Scientist: What surface does this nanobody cover on its target, an invasion associated locus B family protein from Hyphomicrobiales?

Target: MRMRKIVYAGLAATVIGVLSLQTAASAAEMFDSGGTWNAACDSAMTCRLTTSEMPADDGGLAIPAFVKADKPHAPVMMVLPTITGMETLNRDGVFTIAVDGHDIVSIAVKDLKKDDAEGGYVTRDQAIVQPVLAAARVGRDEIMVSYLGPDTQEVATADLTGLHASLDWLSEQQQPGSGS

Starting nanobody: QVQLVESGGGLVQAGDSLRLSCAASGRTRSIYLMAWFRQAPGKEREFVAAIALYGGGTYYADSVRGRFTISKDNAKNTVNLRMNSLKSEDTAIYYCAAVGSSRFRPTPPEEEIDYWGQGTQVTVSS

The predicted pose of the binder on its target:
Amino acid sequence: MRMRKIVYAGLAATVIGVLSLQTAASAAEMFDSGGTWNAACDSAMTCRLTTSEMPADDGGLAIPAFVKADKPHAPVMMVLPTITGMETLNRDGVFTIAVDGHDIVSIAVKDLKKDDAEGGYVTRDQAIVQPVLAAARVGRDEIMVSYLGPDTQEVATADLTGLHASLDWLSEQQQPGSGS
Amino acid sequence: QVQLVESGGGLVQAGDSLRLSCAASGRTRSIYLMAWFRQAPGKEREFVAAIALYGGGTYYADSVRGRFTISKDNAKNTVNLRMNSLKSEDTAIYYCAAVGSSRFRPTPPEEEIDYWGQGTQVTVSS
């Protein structure tokens, strides 16, 4: 199957708030895996691992994104977008991330930081982020995110195609002396 | 296509405990909530308990709260209902149910159930 590079010309439908990130679709490096997961780095070499999967038609929960600054040991940030139509989620609501049908982590909204620039909630807690990435690397089928709140219960899924290749590409972009 | 098969029903005495199981097969990753409903003779089918398959949130009808426990076994795609301190009014056909919508109510009305089991009889004698 032939892979095409996805050209992000401002109107590209990325999962990470396409319109709010139009200015970030600049002269950065982009990696089209040909699968659901893809990667890009901006001119400052802040790199993002994202999915092309969209929420259900009625709006809803989006699959997490992962962001890493260009520093050797910068913590990876996981971004949990807000639900469409809800600027602020209930503090007692709980996100759960599962891989291949197995729950990996759960985290309450009150333990996340709201980040308007990212369009959602974020965490750099590596006790949360790294188990998710590790499970996704060895996963075969899909990643799921659920939100269980007092007033809204939603689940979103994405397959894992392209995730390994995107992570490998990202690691090459930020290595000292990259160019293998 | 999801199939639900209940087991564990039977005749017990008041005050006894009983464990029902529901095994899901087929496209089990396309369901997000599993629940138990029951129908007593001459009554409408009513919600008993539910579990969110991701995150494990549990929900109970007031009539069973504190006596019944719903749980899941991820390795077997199985949901269990442990029923303690059974009463004669718990006598009913118990149905396993599943929701395939990614947006769901914690105590869905039966009209929002996408998959049903065949039911298993529980009879509580005094």

Colleague: It covers several strands and their adjoining loops, where the target's hydrophobic M144, L148 and V155 lie among acidic residues such as D103, D141 and E154. Numbering is sequential along each chain, with no antibody scheme. All structures and binding outcomes here are computed, not measured.

Scientist: True or false: F104->V in CDR3 weakens predicted binding.

Colleague: False, it strengthens it. Phenylalanine rests against the target's Q153, whereas valine makes a backbone-to-backbone hydrogen bond with it, perhaps because β-branched residues favor an extended chain. Elsewhere, the binder's Y32 gains a backbone bond to Q153, and its Y59 and P106 reach the target's L148 and D151 respectively, while its A52 loses L148. This variant becomes the incumbent, the best design so far.

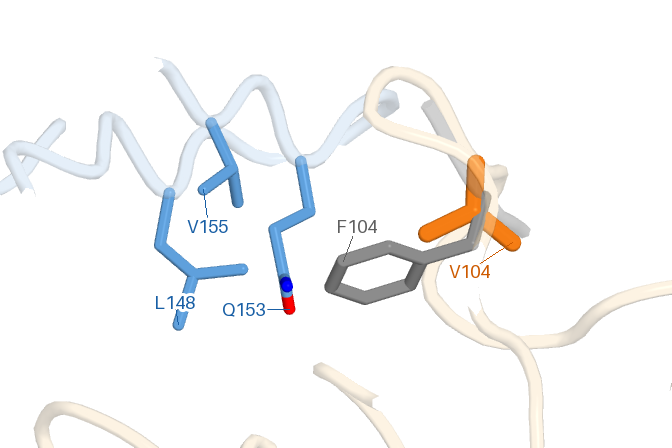
F104->V near the target's L148, Q153 and V155, with the old side chain gray, the new one orange and target residues blue. Here and below, any dashes link polar atoms that lie close in one sampled model; some don't hold up in repeat predictions, and the text doesn't count them.

Scientist: Is S102->P in CDR3 likely to harm binding?

Colleague: Yes, the predicted harm is large, and no reliable binding arrangement emerges. Serine's backbone hydrogen-bonds to that of the target's V155. Proline lacks an amide hydrogen and restricts the chain, which probably spoils this pairing.

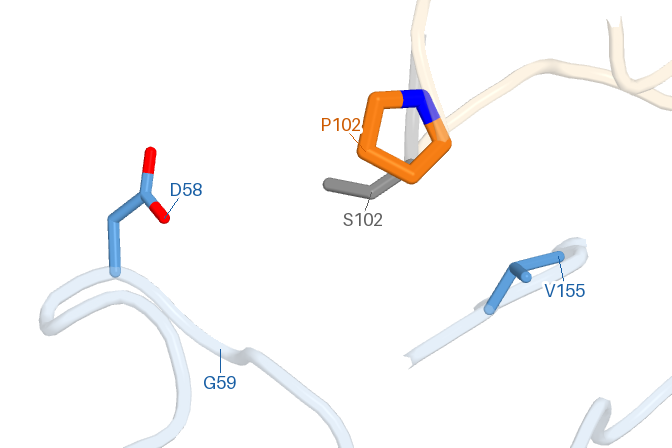
S102->P near the target's D58, G59 and V155.

Scientist: Claim: the CDR3 variant R103->E binds better than the incumbent. Agree or disagree?

Colleague: Disagree; it is predicted to bind far worse, with its placement uncertain. Arginine lies against the target's E154 and forms a salt bridge with it. Glutamate presumably turns that attraction into repulsion.

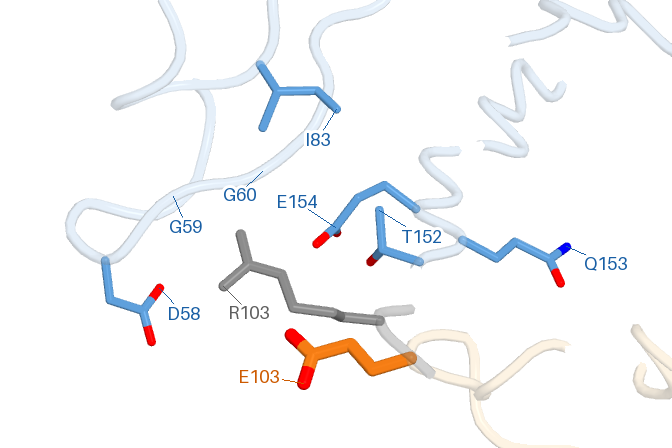
R103->E near the target's D58, Q153 and E154.

Scientist: Is the nanobody a worse binder after Y54->D in CDR2?

Colleague: Yes, much worse in the prediction, which cannot settle on a complex. Tyrosine's ring covers the target's A98, G101 and M144. Aspartate likely loses that cover while bringing negative charge near the target's D103.

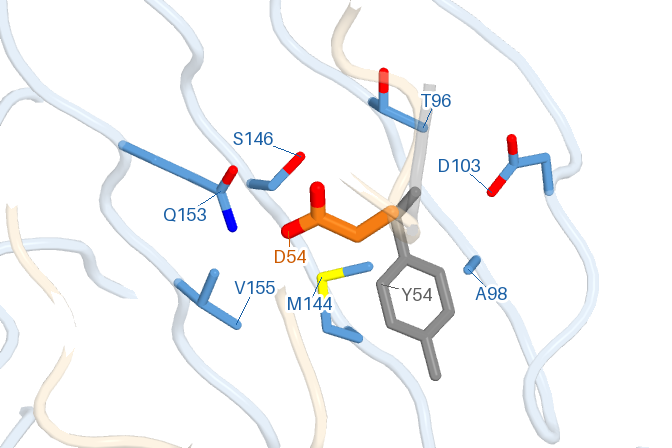
Y54->D, overlaid on the earlier design's pose, near the target's A98, D103 and M144.

Scientist: Should I prioritize Y59->L in CDR2?

Colleague: No, predicted binding falls steeply, leaving no trustworthy fit. Tyrosine leans on the target's L148. Leucine is hydrophobic too, but may lack the reach or flat face this contact needs.

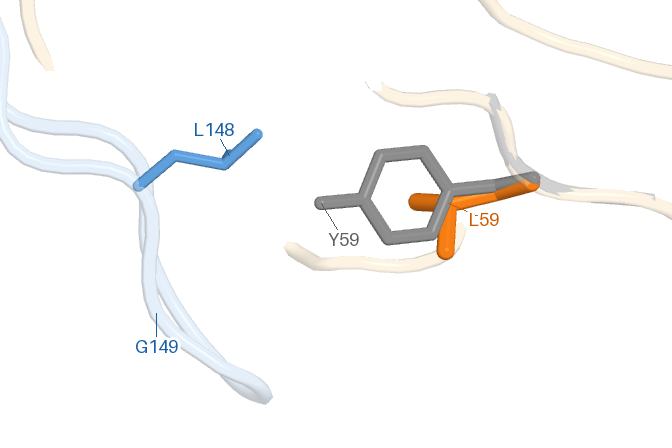
Y59->L, overlaid on the earlier design's pose, near the target's L148 and G149.

Scientist: True or false: R29->N in CDR1 makes a weaker binder.

Colleague: True, it is modelled as far weaker and cannot be placed with confidence. Arginine touches the target's D100, hydrogen-bonds to its backbone and forms a salt bridge with D141. Short, neutral asparagine cannot supply that bridge.

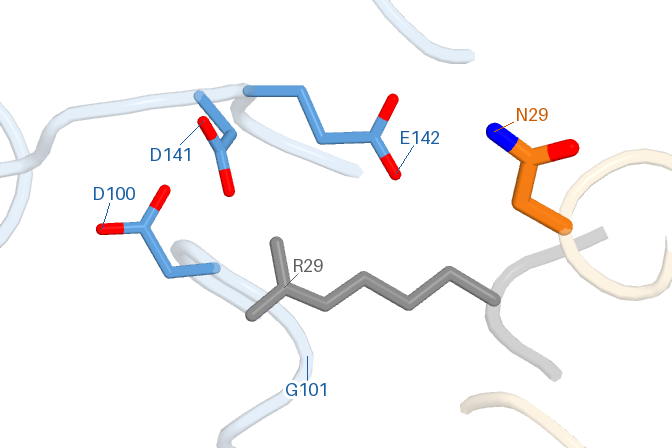
R29->N near the target's D100 and D141.

Scientist: Is Y59->V likely to be harmful?

Colleague: Yes, severely so in the prediction, with no dependable docking. Valine is shorter than leucine and probably also fails to replace the ring against the target's L148. The incumbent keeps tyrosine.

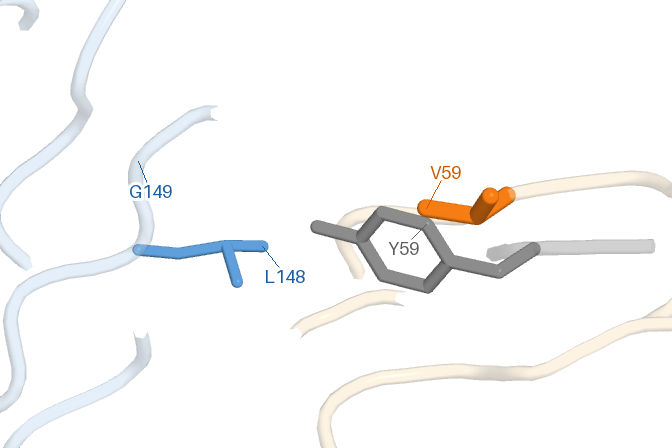
Y59->V near the target's L148 and G149.

Scientist: Claim: the R29->D variant beats the incumbent. Agree?

Colleague: I disagree; its computed binding is far worse and its position unresolved. Aspartate gives up arginine's salt bridge and would bring a negative charge toward the target's D100 and D141, which likely repel it.

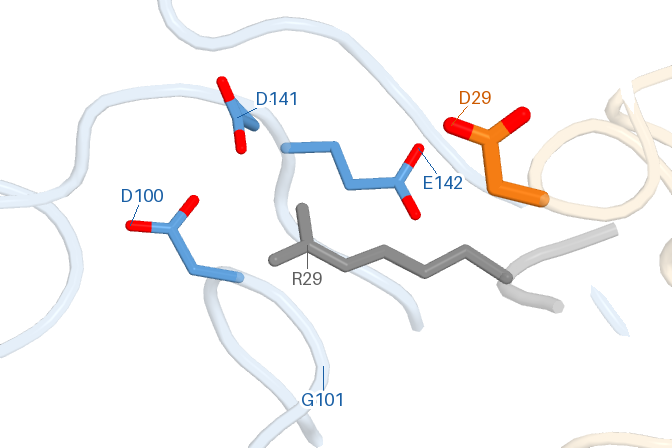
R29->D near the target's D100, D141 and E142.

Scientist: Does Y54->S leave a worse binder than the incumbent?

Colleague: Yes, predicted binding drops sharply, and no convincing complex forms. Serine is uncharged, so repulsion alone is unlikely to explain the losses at this position. Both serine and aspartate remove the ring that lies over the target's G101 and M144.

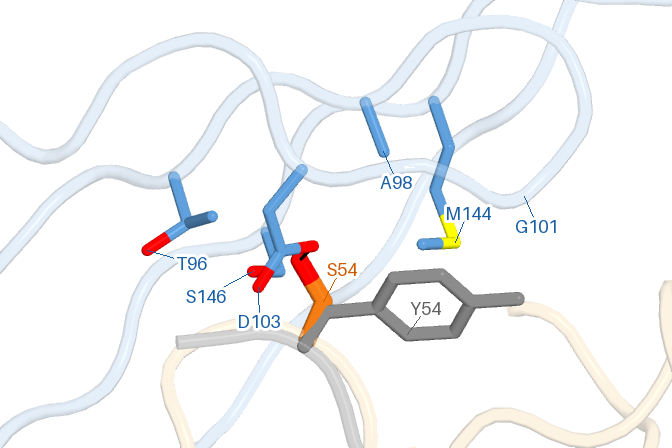
Y54->S near the target's A98, G101 and M144.

Scientist: Should G57->N in CDR2 be a priority?

Colleague: No, expected binding falls a long way, and the binder's placement is in doubt. Glycine only grazes the target's L148, so the contacts don't explain this. The loop may need glycine's flexibility or small size.

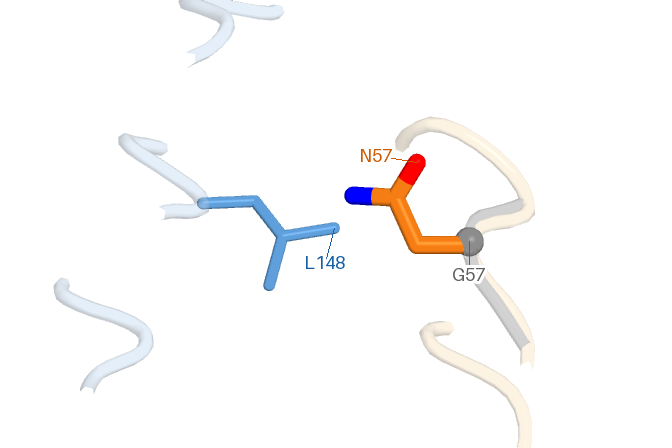
G57->N, overlaid on the earlier design's pose, near the target's L148.

Scientist: True or false: Y32->F in CDR1 weakens the binder.

Colleague: True, it is predicted to be weaker. Phenylalanine keeps the backbone bond to the target's Q153 and the contact with V155, and adds one with T157, while the binder's R29 gains the target's G101. These contacts don't account for the decline, though the swap does remove a hydroxyl. Tyrosine stays.

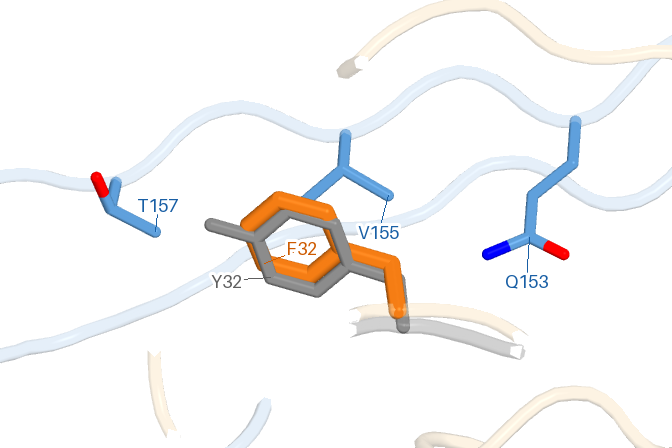
Y32->F near the target's Q153, V155 and T157.

Scientist: Is R29->H likely to hurt binding?

Colleague: Yes, the predicted loss is large, with no credible bound arrangement. Histidine is shorter than arginine and mostly neutral. Like asparagine and aspartate, it probably lacks the reach and positive charge to engage the target's D100 and D141.

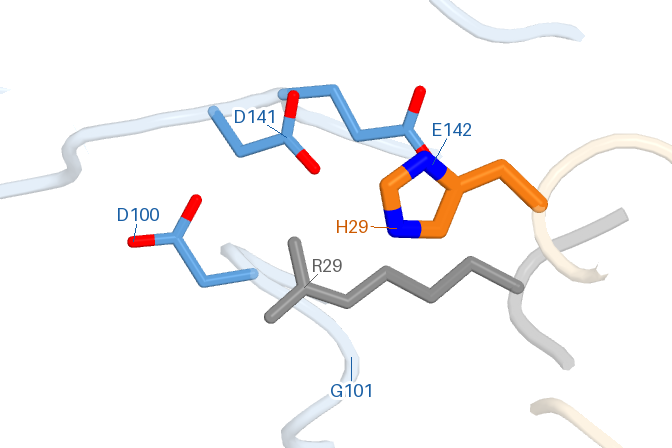
R29->H near the target's D100 and D141.

Scientist: Claim: the Y54->H variant binds better than the incumbent. Agree or disagree?

Colleague: Agree, it is predicted to bind better. Histidine gives up the target's A98 but keeps G101 and M144, and now touches and hydrogen-bonds to D103. Unlike aspartate or serine, it retains a flat ring, and its ring nitrogen seems to suit the acidic neighbor. The new incumbent carries H54 and V104.

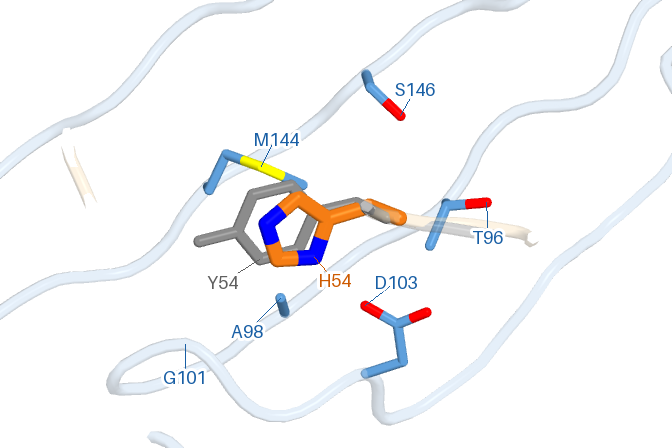
Y54->H near the target's G101, D103 and M144.

Scientist: Is binding worse after G55->P in CDR2?

Colleague: Yes, far worse as modelled, and the complex becomes uncertain. Glycine's backbone hydrogen-bonds to the target's D103. Proline cannot donate such a bond and may also distort the loop.

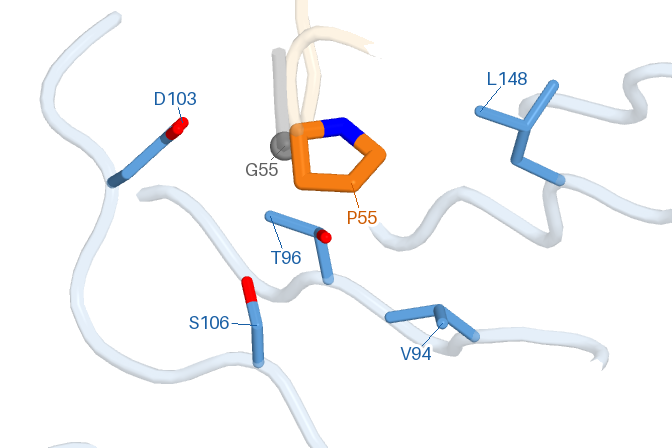
G55->P near the target's T96, D103 and S106.

Scientist: Should I prioritize S102->K?

Colleague: Yes, predicted binding rises. In the incumbent, serine hydrogen-bonds to the target's D58 and pairs with the backbone of V155. Lysine loses the D58 bond but keeps the pairing, lies along V155 and hydrogen-bonds to T157. Its long side chain seems to add contact while preserving a backbone bond that proline probably disrupts. K102 joins the incumbent.

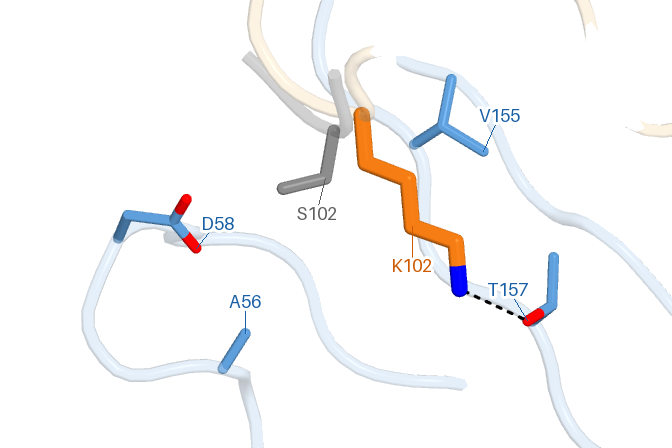
S102->K near the target's D58, V155 and T157.

Scientist: True or false: P106->V in CDR3 makes a weaker binder.

Colleague: False, it is computed to be stronger. Both residues touch the target's D151 and T152, but valine adds a backbone-to-backbone hydrogen bond with D151, plausibly through the amide hydrogen that proline lacks. The binder's V104 loses its close packing with the target's Q153 but retains the backbone bond. This swap is kept.

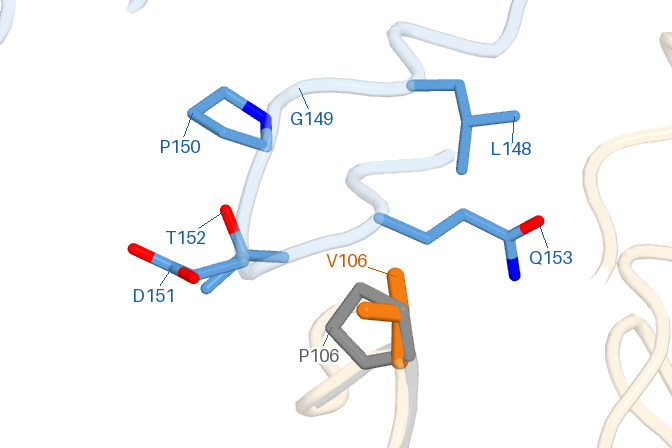
P106->V near the target's D151, T152 and Q153.

Scientist: Which design comes out best overall?

Colleague: The one combining Y54->H, S102->K, F104->V and P106->V. It is predicted to bind far better than the start, with a confidently modelled interface.

Its sequence is: QVQLVESGGGLVQAGDSLRLSCAASGRTRSIYLMAWFRQAPGKEREFVAAIALHGGGTYYADSVRGRFTISKDNAKNTVNLRMNSLKSEDTAIYYCAAVGSKRVRVTPPEEEIDYWGQGTQVTVSS

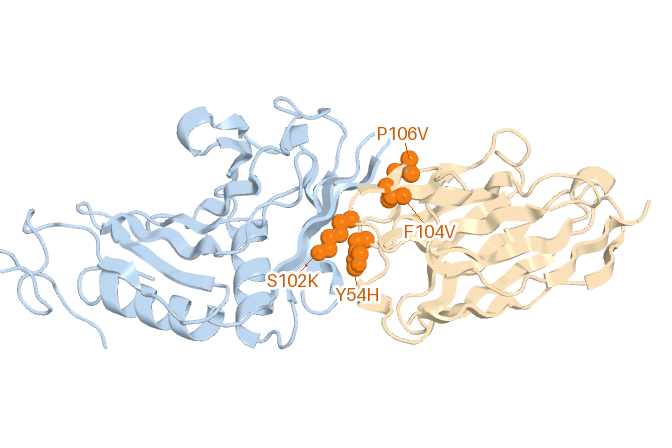
The whole final complex, with the target pale blue, the binder pale orange and side chains that differ from the start as orange spheres.

Scientist: So what does this target want from a binder?

Colleague: The predictions favor a CDR3 that pairs with it backbone to backbone: the binder's K102, V104 and V106 meet the target's V155, Q153 and D151, respectively. They favor long, positive side chains at the binder's R29 and R103, facing the target's D141 and E154. They also favor rings, with the binder's Y32 against the target's M144 and V155, its Y59 against L148, and its polar H54 covering M144 while bonding to D103.

In the binder, they favor keeping glycine at 55 and 57 and the hydroxyl at 32. They argue against proline at 55, 102 or 106, where the backbone makes hydrogen bonds, against acidic residues at 29, 54 or 103, and against giving up the ring at 54 or 59.